Q: What is the starting design, and how does it sit on its target?
The target, a YCII-related domain-containing protein: MIIVTFKFKKPLEELLAKFEEHNKFLDEYFANNKFIASGPLEDKTGAIIVVMSDSLEEVKNMMKLDPFCIYDLVDLEFTLFQANKISSNLLSN
The starting antibody Fv: VH: QVQLVQSGAELKKPGSSVKVSCKASGYIIEFNQMNWVKQAPGQGLEWIGRIYPWFDKAHYNQDFKDKATLTVDKSTNTAYMELSSLRSEDTAVYYCARMFQSKLKDWGQGTLVTVSS VL: DIQMTQSPSTLSASVGDRVTITCKASENIGKYLSWYQQKPGKAPKLLIYGATNLQTGVPSRFSGSGSGTDFTLTISSLQPDDFATYYCGQTYDAPITFGQGTKVEVK

In silico complex, binder last:
């Protein structure tokens, strides 16, 4: 699994202006089961996407399609980990 | 589980205002958009607007931009809709609904607002 | 604004009938179409999202199909609990808009 951390580098108004396009990007990858969770950080500094992939290259290529990345609104961090335990509730949507 | 509990029915005179509450439980309201929907008696569903509490911003249906004001109290996990300058055509049931993954998933029970002279 | 046209407005049916309700969008909304059930005095309940996906806890006799502009809700074998009003709604673009509703009533 790969955790993608978004670090906002523009005012929140610019993020909001692209937010619905960003949501449509997320929806496509939730629909194909590549993304399993996403949400903003409580401190408003960024957001997280949890991706079902072990390929850093694949996930970086997916993020290039995100409007937040296209418009240079964020910096990204990637954390690869092995998901040895996953809740059955998350798998059974 | 997520629940949206709305304030009780309101009987109002023309020209007055009303503030409907929608208390959320099972999630943090700040990080989710809240939508408001009108249903006049015997009629369909009409979207009023939505609030993005995380962005401190509301967006309105053009038909409601001078009628409705959407706010959130993060400390009580409660959304509010205020309707101003009430008229008889504002008589309706008003719903709050949480948008989750581009679907209106969770709905409040509705608040009947009756405007009579 | 995206207009949603639902048909029929009223449908008389018996338990066990196959029920089909259609919804047409005035412009391409992809799969951003949901179906809701509403009973008198109750809030709308989400049945189908993303045009074809069954919401958790909804009986498998409900199904959705379509994309773009033409969408269908099907109840494969109508049950007594299914007599209600049904709405389609699009979440592709603001304002969010709904069909006028289809009342499914006992024959």
């Amino acid at each position: 699994m790969i955790i993608v951390t978004f670090k906002f580098k523009k005012p929140l108004e610019e993020l909001l202006a692209k937010f619905e396009e960003h949501n449509k990007f997320l929806d496509e990858y939730f629909a194909n089961n590549k993304f399993i969770a996403s949400g903003p950080l409580e401190d408003k500094t960024g957001a997280i996407i949890v991706v079902m992939s072990d390929s850093l290259e694949e996930v970086k290529n997916m993020m290039k399609l995100d409007p937040f990345c296209i418009y240079d609104l964020v910096d990204l961090e990637f954390t690869l980990f092995q998901a040895n335990k996953i809740s059955s509730n998350l798998l059974s949507n | 589980q997520v629940q949206l509990v709305q304030s009780g029915a309101e009987l109002k005179k023309p020209g007055s205002s009303v503030k409907v509450s929608c208390k959320a439980s099972g999630y943090i309201i700040e990080f989710n958009q809240m939508n408001w929907v009108k249903q006049a008696p015997g009629q369909g569903l009409e979207w009023i607007g939505r609030i993005y509490p995380w962005f401190d911003k509301a967006h309105y249906n053009q038909d409601f931009k001078d009628k409705a004001t959407l706010t959130v109290d993060k400390s009580t996990n409660t959304a509010y809709m205020e309707l101003s300058s009430l008229r008889s055509e504002d008589t309706a049931v008003y719903y709050c609904a949480r948008m989750f993954q581009s679907k209106l998933k969770d709905w409040g029970q509705g608040t009947l607002v009756t405007v009579s002279s | 604004d995206i207009q949603m046209t639902q048909s029929p407005s009223t449908l008389s049916a018996s338990v066990g009938d196959r029920v089909t309700i259609t919804c047409k969008a005035s412009e391409n909304i992809g799969k951003y179409l949901s179906w809701y059930q509403q009973k008198p005095g109750k809030a709308p309940k989400l049945l189908i999202y993303g045009a074809t996906n069954l919401q958790t806890g909804v009986p498998s006799r409900f199904s959705g199909s379509g994309s773009g502009t033409d969408f269908t809700l099907t109840i494969s074998s109508l049950q007594p609990d299914d007599f209600a009003t049904y709405y389609c709604g699009q979440t592709y673009d603001a304002p969010i808009t709904f069909g006028q509703g289809t009342k499914v009533e006992v024959k």

A: Every structure and every rise, fall or tie described here is computed rather than measured. Numbering runs sequentially along each chain. Antibody residues are marked heavy or light; unmarked ones are the target's.

In CDR-H2, heavy Y52, W54 and F55 cover a hydrophobic patch formed by the target's F8, L12, L15, L16, F19 and P40. Nearby, heavy R50 forms a salt bridge with E20, heavy E30 forms one with K44, and light Y32 lies against K24 and D27.

Q: The first step is heavy K57I + heavy Q101D. The lysine rests on L16, and the glutamine grazes D27 and F30. Is this variant a weaker or stronger partner?

A: Much weaker, the prediction says. No reliable pose emerges, so the new contacts are unknown. An acid near D27 could be repelled, but either mutation may be responsible.

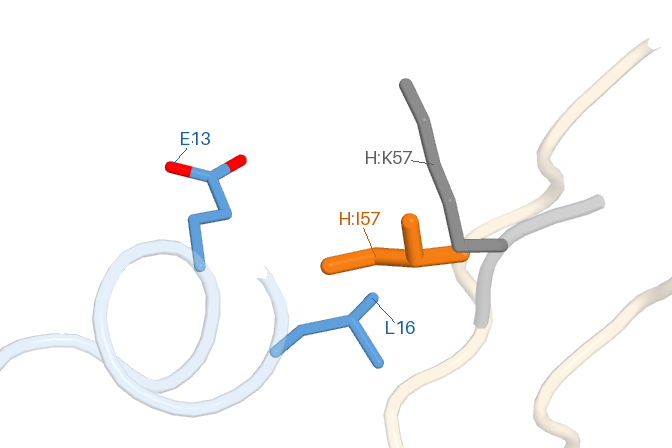
Heavy K57I near target E13 and L16, with the old side chain gray, the new one orange and target residues blue. In every panel, a dashed line is a polar contact in that particular model; the discussion ignores those that don't recur across predictions.

Q: Heavy P53 has no steady contact, while heavy W54 lies against F8, P40 and K44, with a backbone hydrogen bond to K44. If the parent sequence acquires heavy P53Q + heavy W54E, which way does binding move?

A: Sharply downward, by prediction, with no dependable pose. Glutamate probably suits that hydrophobic surface poorly, and losing proline may loosen the loop.

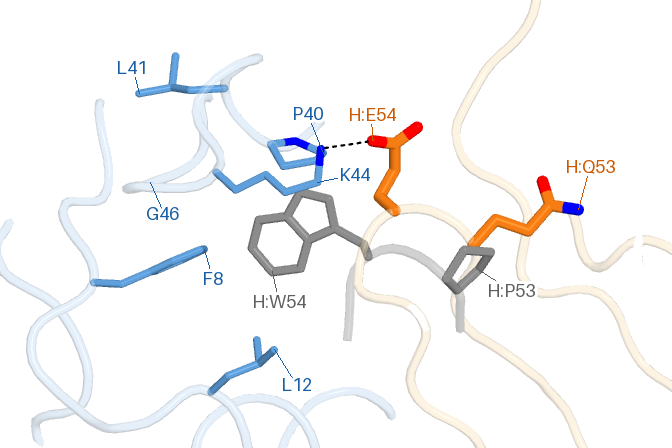
Heavy P53Q + heavy W54E near target F8, P40 and K44.

Q: Back to the residues by L16 and D27. True or false: heavy K57Y + heavy Q101K costs binding.

A: True, a large loss is predicted, and the pose is uncertain. Both charges at heavy 101 have now fared badly, but each came with the loss of heavy K57, which may be the common cause.

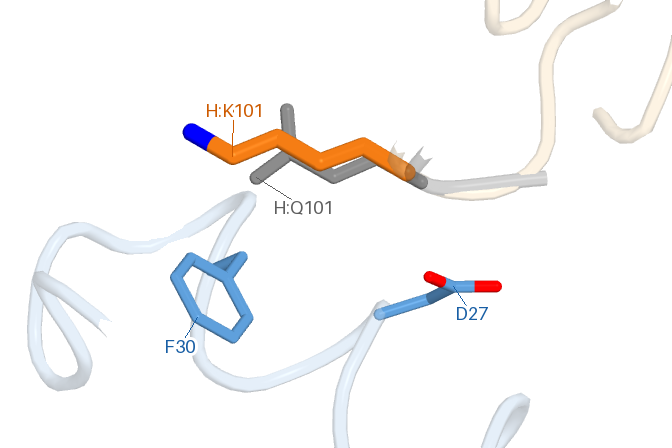
Heavy Q101K laid onto the parent's pose, near target D27 and F30.

Q: Heavy Q101 only brushes the target, and heavy K103 has no steady contact. Heavy Q101N + heavy K103R: gain, loss or wash?

A: A predicted wash. Neither new residue holds a contact, so these conservative swaps seem peripheral. The parent sequence stays.

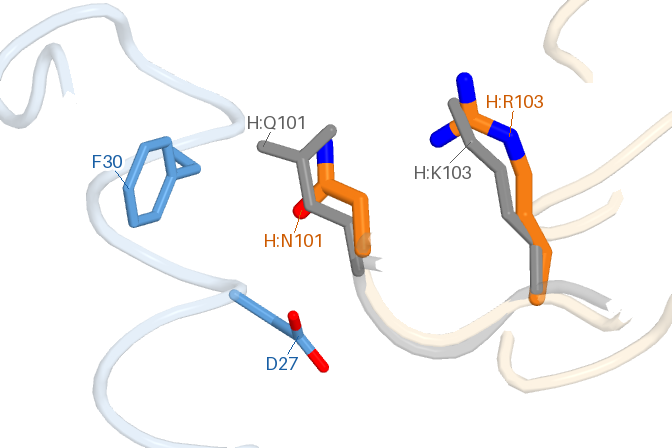
Heavy Q101N + heavy K103R near target D27 and F30.

Q: Heavy Y52 touches L16 and F19 and hydrogen-bonds to E20; heavy F55 covers L12, L15, L16 and F19. Does heavy Y52A + heavy F55N weaken the interaction?

A: Yes, severely in the model, which finds no convincing pose. Removing both rings probably leaves much of the hydrophobic patch uncovered.

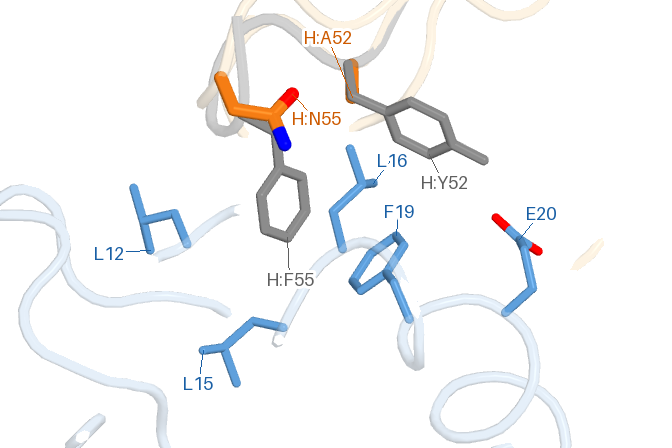
Heavy Y52A + heavy F55N laid onto the parent's pose, near target L12, L15, L16, F19 and E20.

Q: Heavy W54 sits on F8, P40 and K44, and light Y92 leans on K24, hydrogen-bonding to it through the backbone. Is heavy W54F + light Y92D a weaker or stronger partner?

A: Stronger, by prediction, and it becomes the parent sequence. Phenylalanine keeps the tryptophan's contacts, while aspartate keeps the backbone bond and adds a salt bridge to K24. That charge pair is a plausible reason, though the two mutations aren't separated.

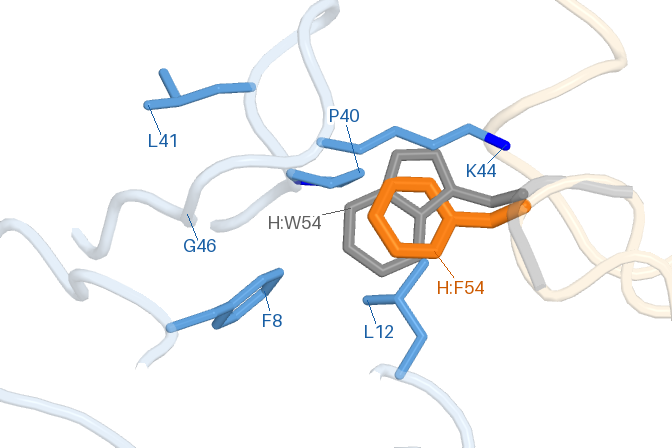
Heavy W54F near target F8, P40 and K44.

Q: Light Y32 touches K24 and hydrogen-bonds to D27, and light D92 pairs with K24. Where does light Y32L + light D92I take binding?

A: Far down, the model suggests, leaving no trustworthy pose. Aliphatic side chains can supply neither the hydroxyl nor the charge that this polar stretch seems to favor.

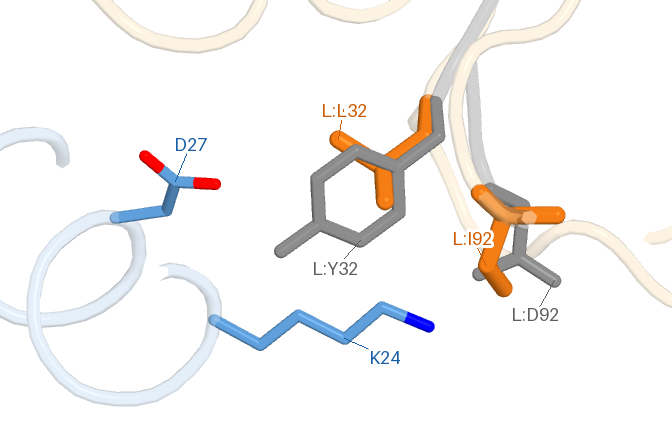
Light Y32L + light D92I laid onto the parent's pose, near target K24 and D27.

Q: Neither heavy N32 nor light A94 has a steady target contact. True or false: heavy N32F + light A94K costs binding.

A: False; a gain is predicted, and both mutations join the parent sequence. Light K94 reaches E20 and forms a salt bridge, which probably helps. Heavy F32 makes no steady contact, so any contribution from it is likely indirect.

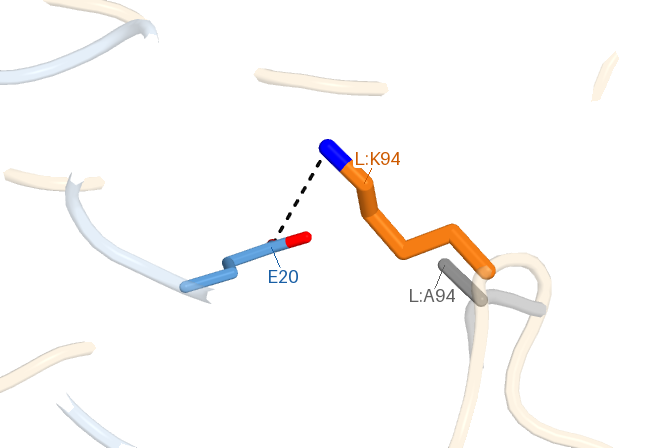
Light A94K near target E20.

Q: Heavy F31 lies against P40 and E42, and heavy F55 against the leucines and F19. Gain, loss or wash for heavy F31L + heavy F55Y?

A: A large predicted loss, without a reliable pose. Tyrosine may force a hydroxyl into nonpolar surroundings, and leucine may cover P40 less well than a flat ring.

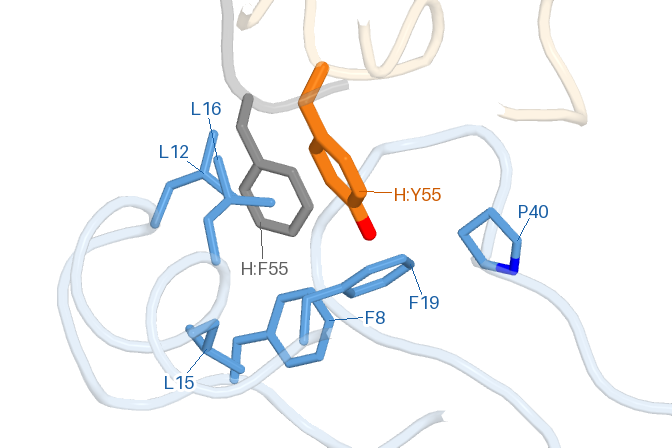
Heavy F55Y near target L12, L15, L16 and F19.

Q: Heavy Q33 skims F19 and N23, while heavy Y52 contacts L16, F19 and E20. Does heavy Q33E + heavy Y52M weaken the interaction?

A: No, it is predicted to tighten, making this the parent sequence. Methionine keeps L16 and F19 without the hydrogen bond to E20, and heavy F54 now also touches L12. A flexible side chain may let the loop settle better. Heavy E33 sits near the like-charged E20, so its contacts don't explain the gain.

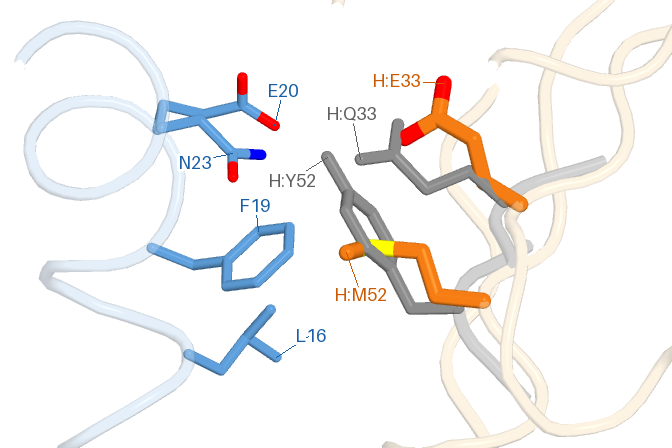
Heavy Q33E + heavy Y52M near target L16, F19, E20 and N23.

Q: Heavy I28 grazes E42, and heavy S102 hydrogen-bonds to D27. Is heavy I28E + heavy S102D a weaker or stronger partner?

A: Far weaker, as modelled. Heavy E28 still only grazes E42, but heavy D102 replaces a hydrogen bond with a negative charge beside D27, a likely source of repulsion.

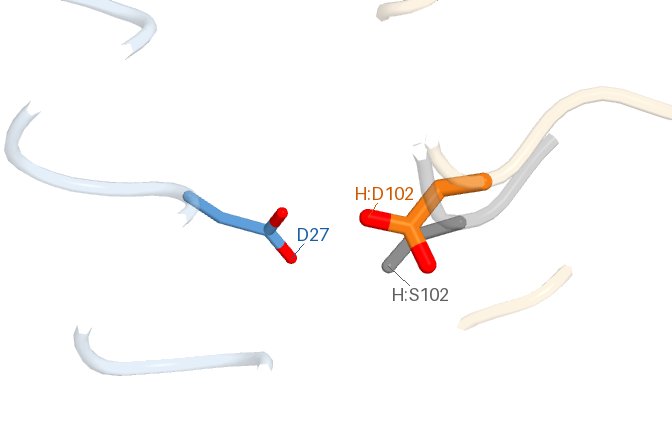
Heavy S102D near target D27.

Q: Heavy S102 bonds to D27, and light D92 to K24. If the parent sequence takes heavy S102R + light D92Y, which way does binding go?

A: Steeply downward, by prediction. Arginine forms salt bridges with E20 and D27 but crowds the positive K24. Light Y92 merely rests on K24, light Y32 loses its contact there, and light K94 loses its bridge to E20. The new pairs apparently fail to repay the disruption.

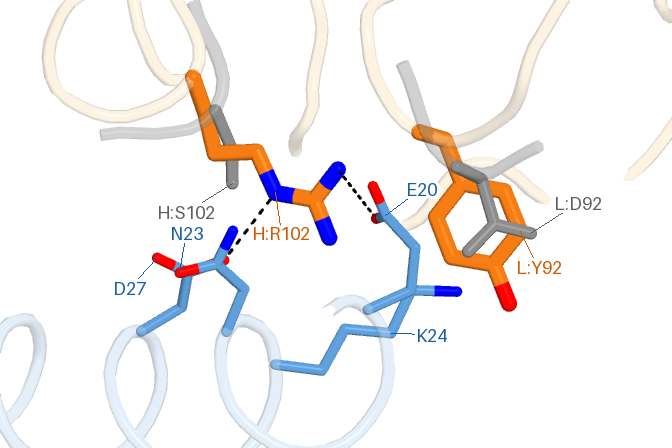
Heavy S102R + light D92Y near target E20, K24 and D27.

Q: Heavy F54 touches F8, L12, P40 and K44; light Y32 touches K24 and D27. True or false: heavy F54D + light Y32W costs binding.

A: True, the computed loss is large, and no pose is dependable. As with glutamate earlier, an acid at heavy 54 probably mismatches the hydrophobic surface. Tryptophan also lacks the tyrosine's hydroxyl.

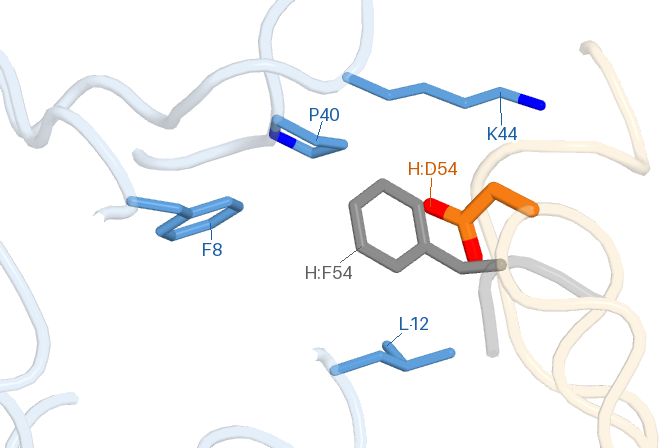
Heavy F54D near target F8, L12, P40 and K44.

Q: Heavy M52 covers L16 and F19, and light D92 pairs with K24. Heavy M52Y + light D92Y: gain, loss or wash?

A: A predicted loss. The restored heavy Y52 touches only F19, and light Y92 keeps the backbone bond to K24 but has no salt bridge. Either deficit could matter.

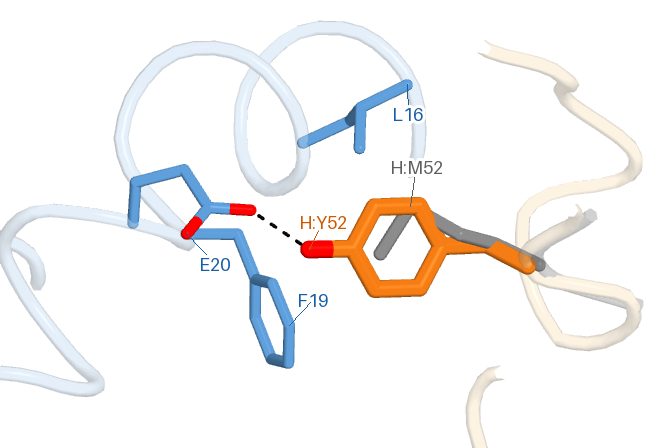
Heavy M52Y near target L16, F19 and E20.

Q: With heavy F54 on the hydrophobic patch and light D92 at K24, does heavy F54W + light D92Y weaken the interaction?

A: Yes, in the prediction. Tryptophan adds a hydrogen bond to the L41 backbone, but heavy E30 loses K44 and heavy F55 loses L12, perhaps displaced by the larger ring. The K24 salt bridge also goes, so the cause is unclear.

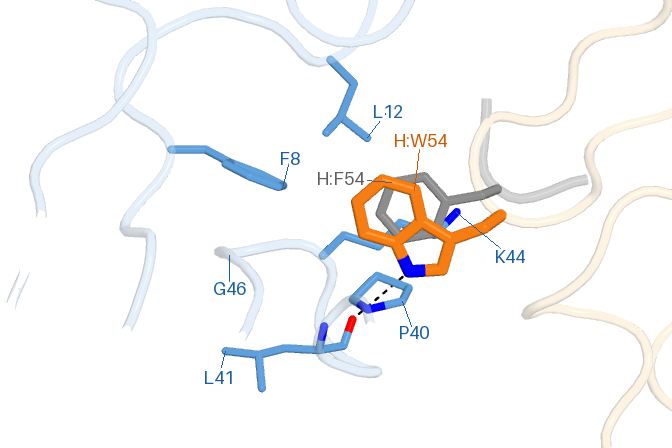
Heavy F54W near target F8, L12, P40, L41 and K44.

Q: Heavy R50 pairs with E20, and light Y32 meets K24 and D27. Is heavy R50N + light Y32N a weaker or stronger partner?

A: Weaker, the model indicates. Neither asparagine holds a target contact, probably because both are too short, and heavy E30 no longer nestles against K44.

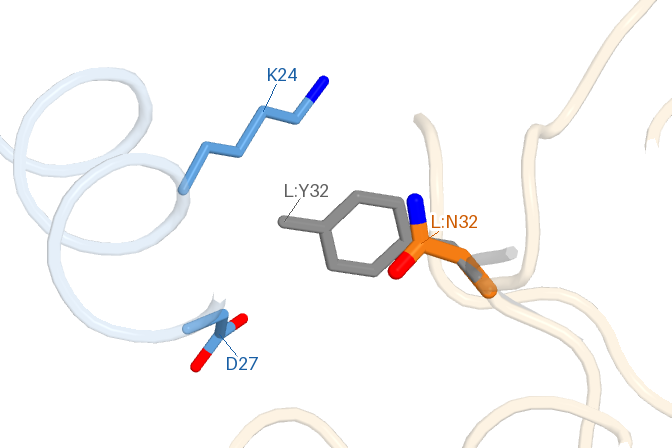
Light Y32N near target K24 and D27.

Q: Heavy F32 has no steady contact, and heavy M52 covers L16 and F19. Where does heavy F32N + heavy M52Y move binding?

A: Well downward; the predicted drop is large. Tyrosine again touches only F19, heavy N32 holds no contact, and heavy E30 loses its packing against K44. The fall exceeds that of the other step with heavy M52Y, hinting that heavy F32 supports its loop, though the contacts don't show how.

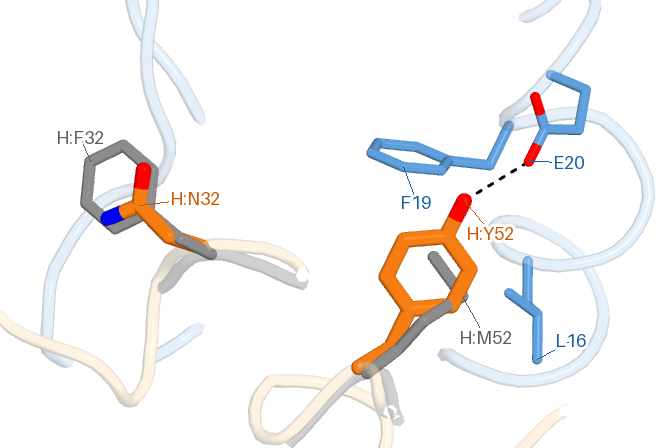
Heavy F32N + heavy M52Y near target L16, F19 and E20.

Q: Heavy R50 pairs with E20, and heavy P53 brushes K44. True or false: heavy R50Q + heavy P53L costs binding.

A: True, a loss is predicted. Leucine still brushes K44, but glutamine makes no steady contact, heavy F54 loses F8, and light D93 comes near the like-charged E20. Like-charge contacts of heavy E33 and heavy K74 disappear, apparently without compensating. Both replacements of heavy R50 fare worse, suggesting its salt bridge matters.

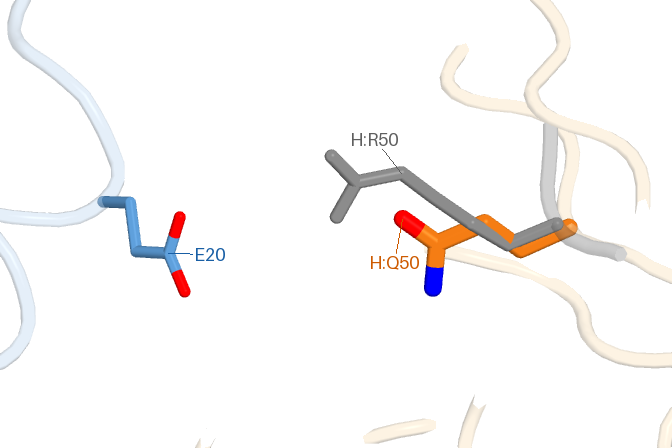
Heavy R50Q near target E20.

Q: Which design comes out best overall?

A: The one carrying heavy N32F + heavy Q33E + heavy Y52M + heavy W54F + light Y92D + light A94K. It is predicted to bind far better than the start, with a confidently modelled interface.
Its sequence: VH: QVQLVQSGAELKKPGSSVKVSCKASGYIIEFFEMNWVKQAPGQGLEWIGRIMPFFDKAHYNQDFKDKATLTVDKSTNTAYMELSSLRSEDTAVYYCARMFQSKLKDWGQGTLVTVSS VL: DIQMTQSPSTLSASVGDRVTITCKASENIGKYLSWYQQKPGKAPKLLIYGATNLQTGVPSRFSGSGSGTDFTLTISSLQPDDFATYYCGQTDDKPITFGQGTKVEVK

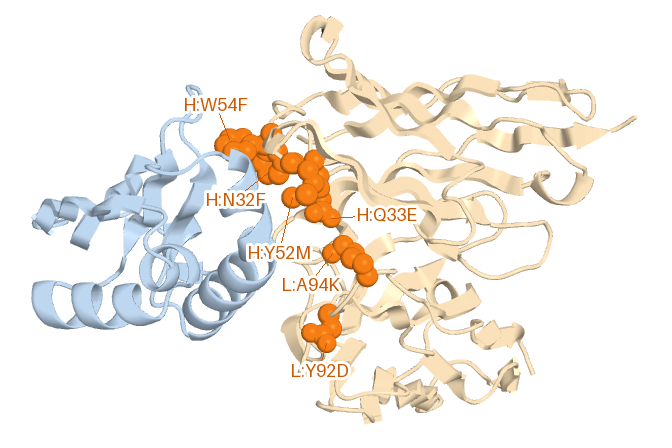
The whole final complex, with the target pale blue, the binder pale orange and side chains that differ from the start as orange spheres.

Q: What does this target want from a binder?

A: The predictions favor nonpolar cover for its hydrophobic patch: methionine at heavy 52 and phenylalanine at heavy 31, 54 and 55. Around that, they favor complementary charges, with heavy R50 and light K94 at E20, light D92 at K24, and heavy E30 at K44. D27 appears best served by neutral hydrogen bonds from heavy S102 and light Y32. Heavy K57 and heavy F32 also look worth keeping.

They disfavor acids at heavy 54, polar groups at heavy 55, either charge at heavy 102, and replacing heavy R50, light Y32 or light D92. Because every step pairs two mutations, each single-position preference remains an inference.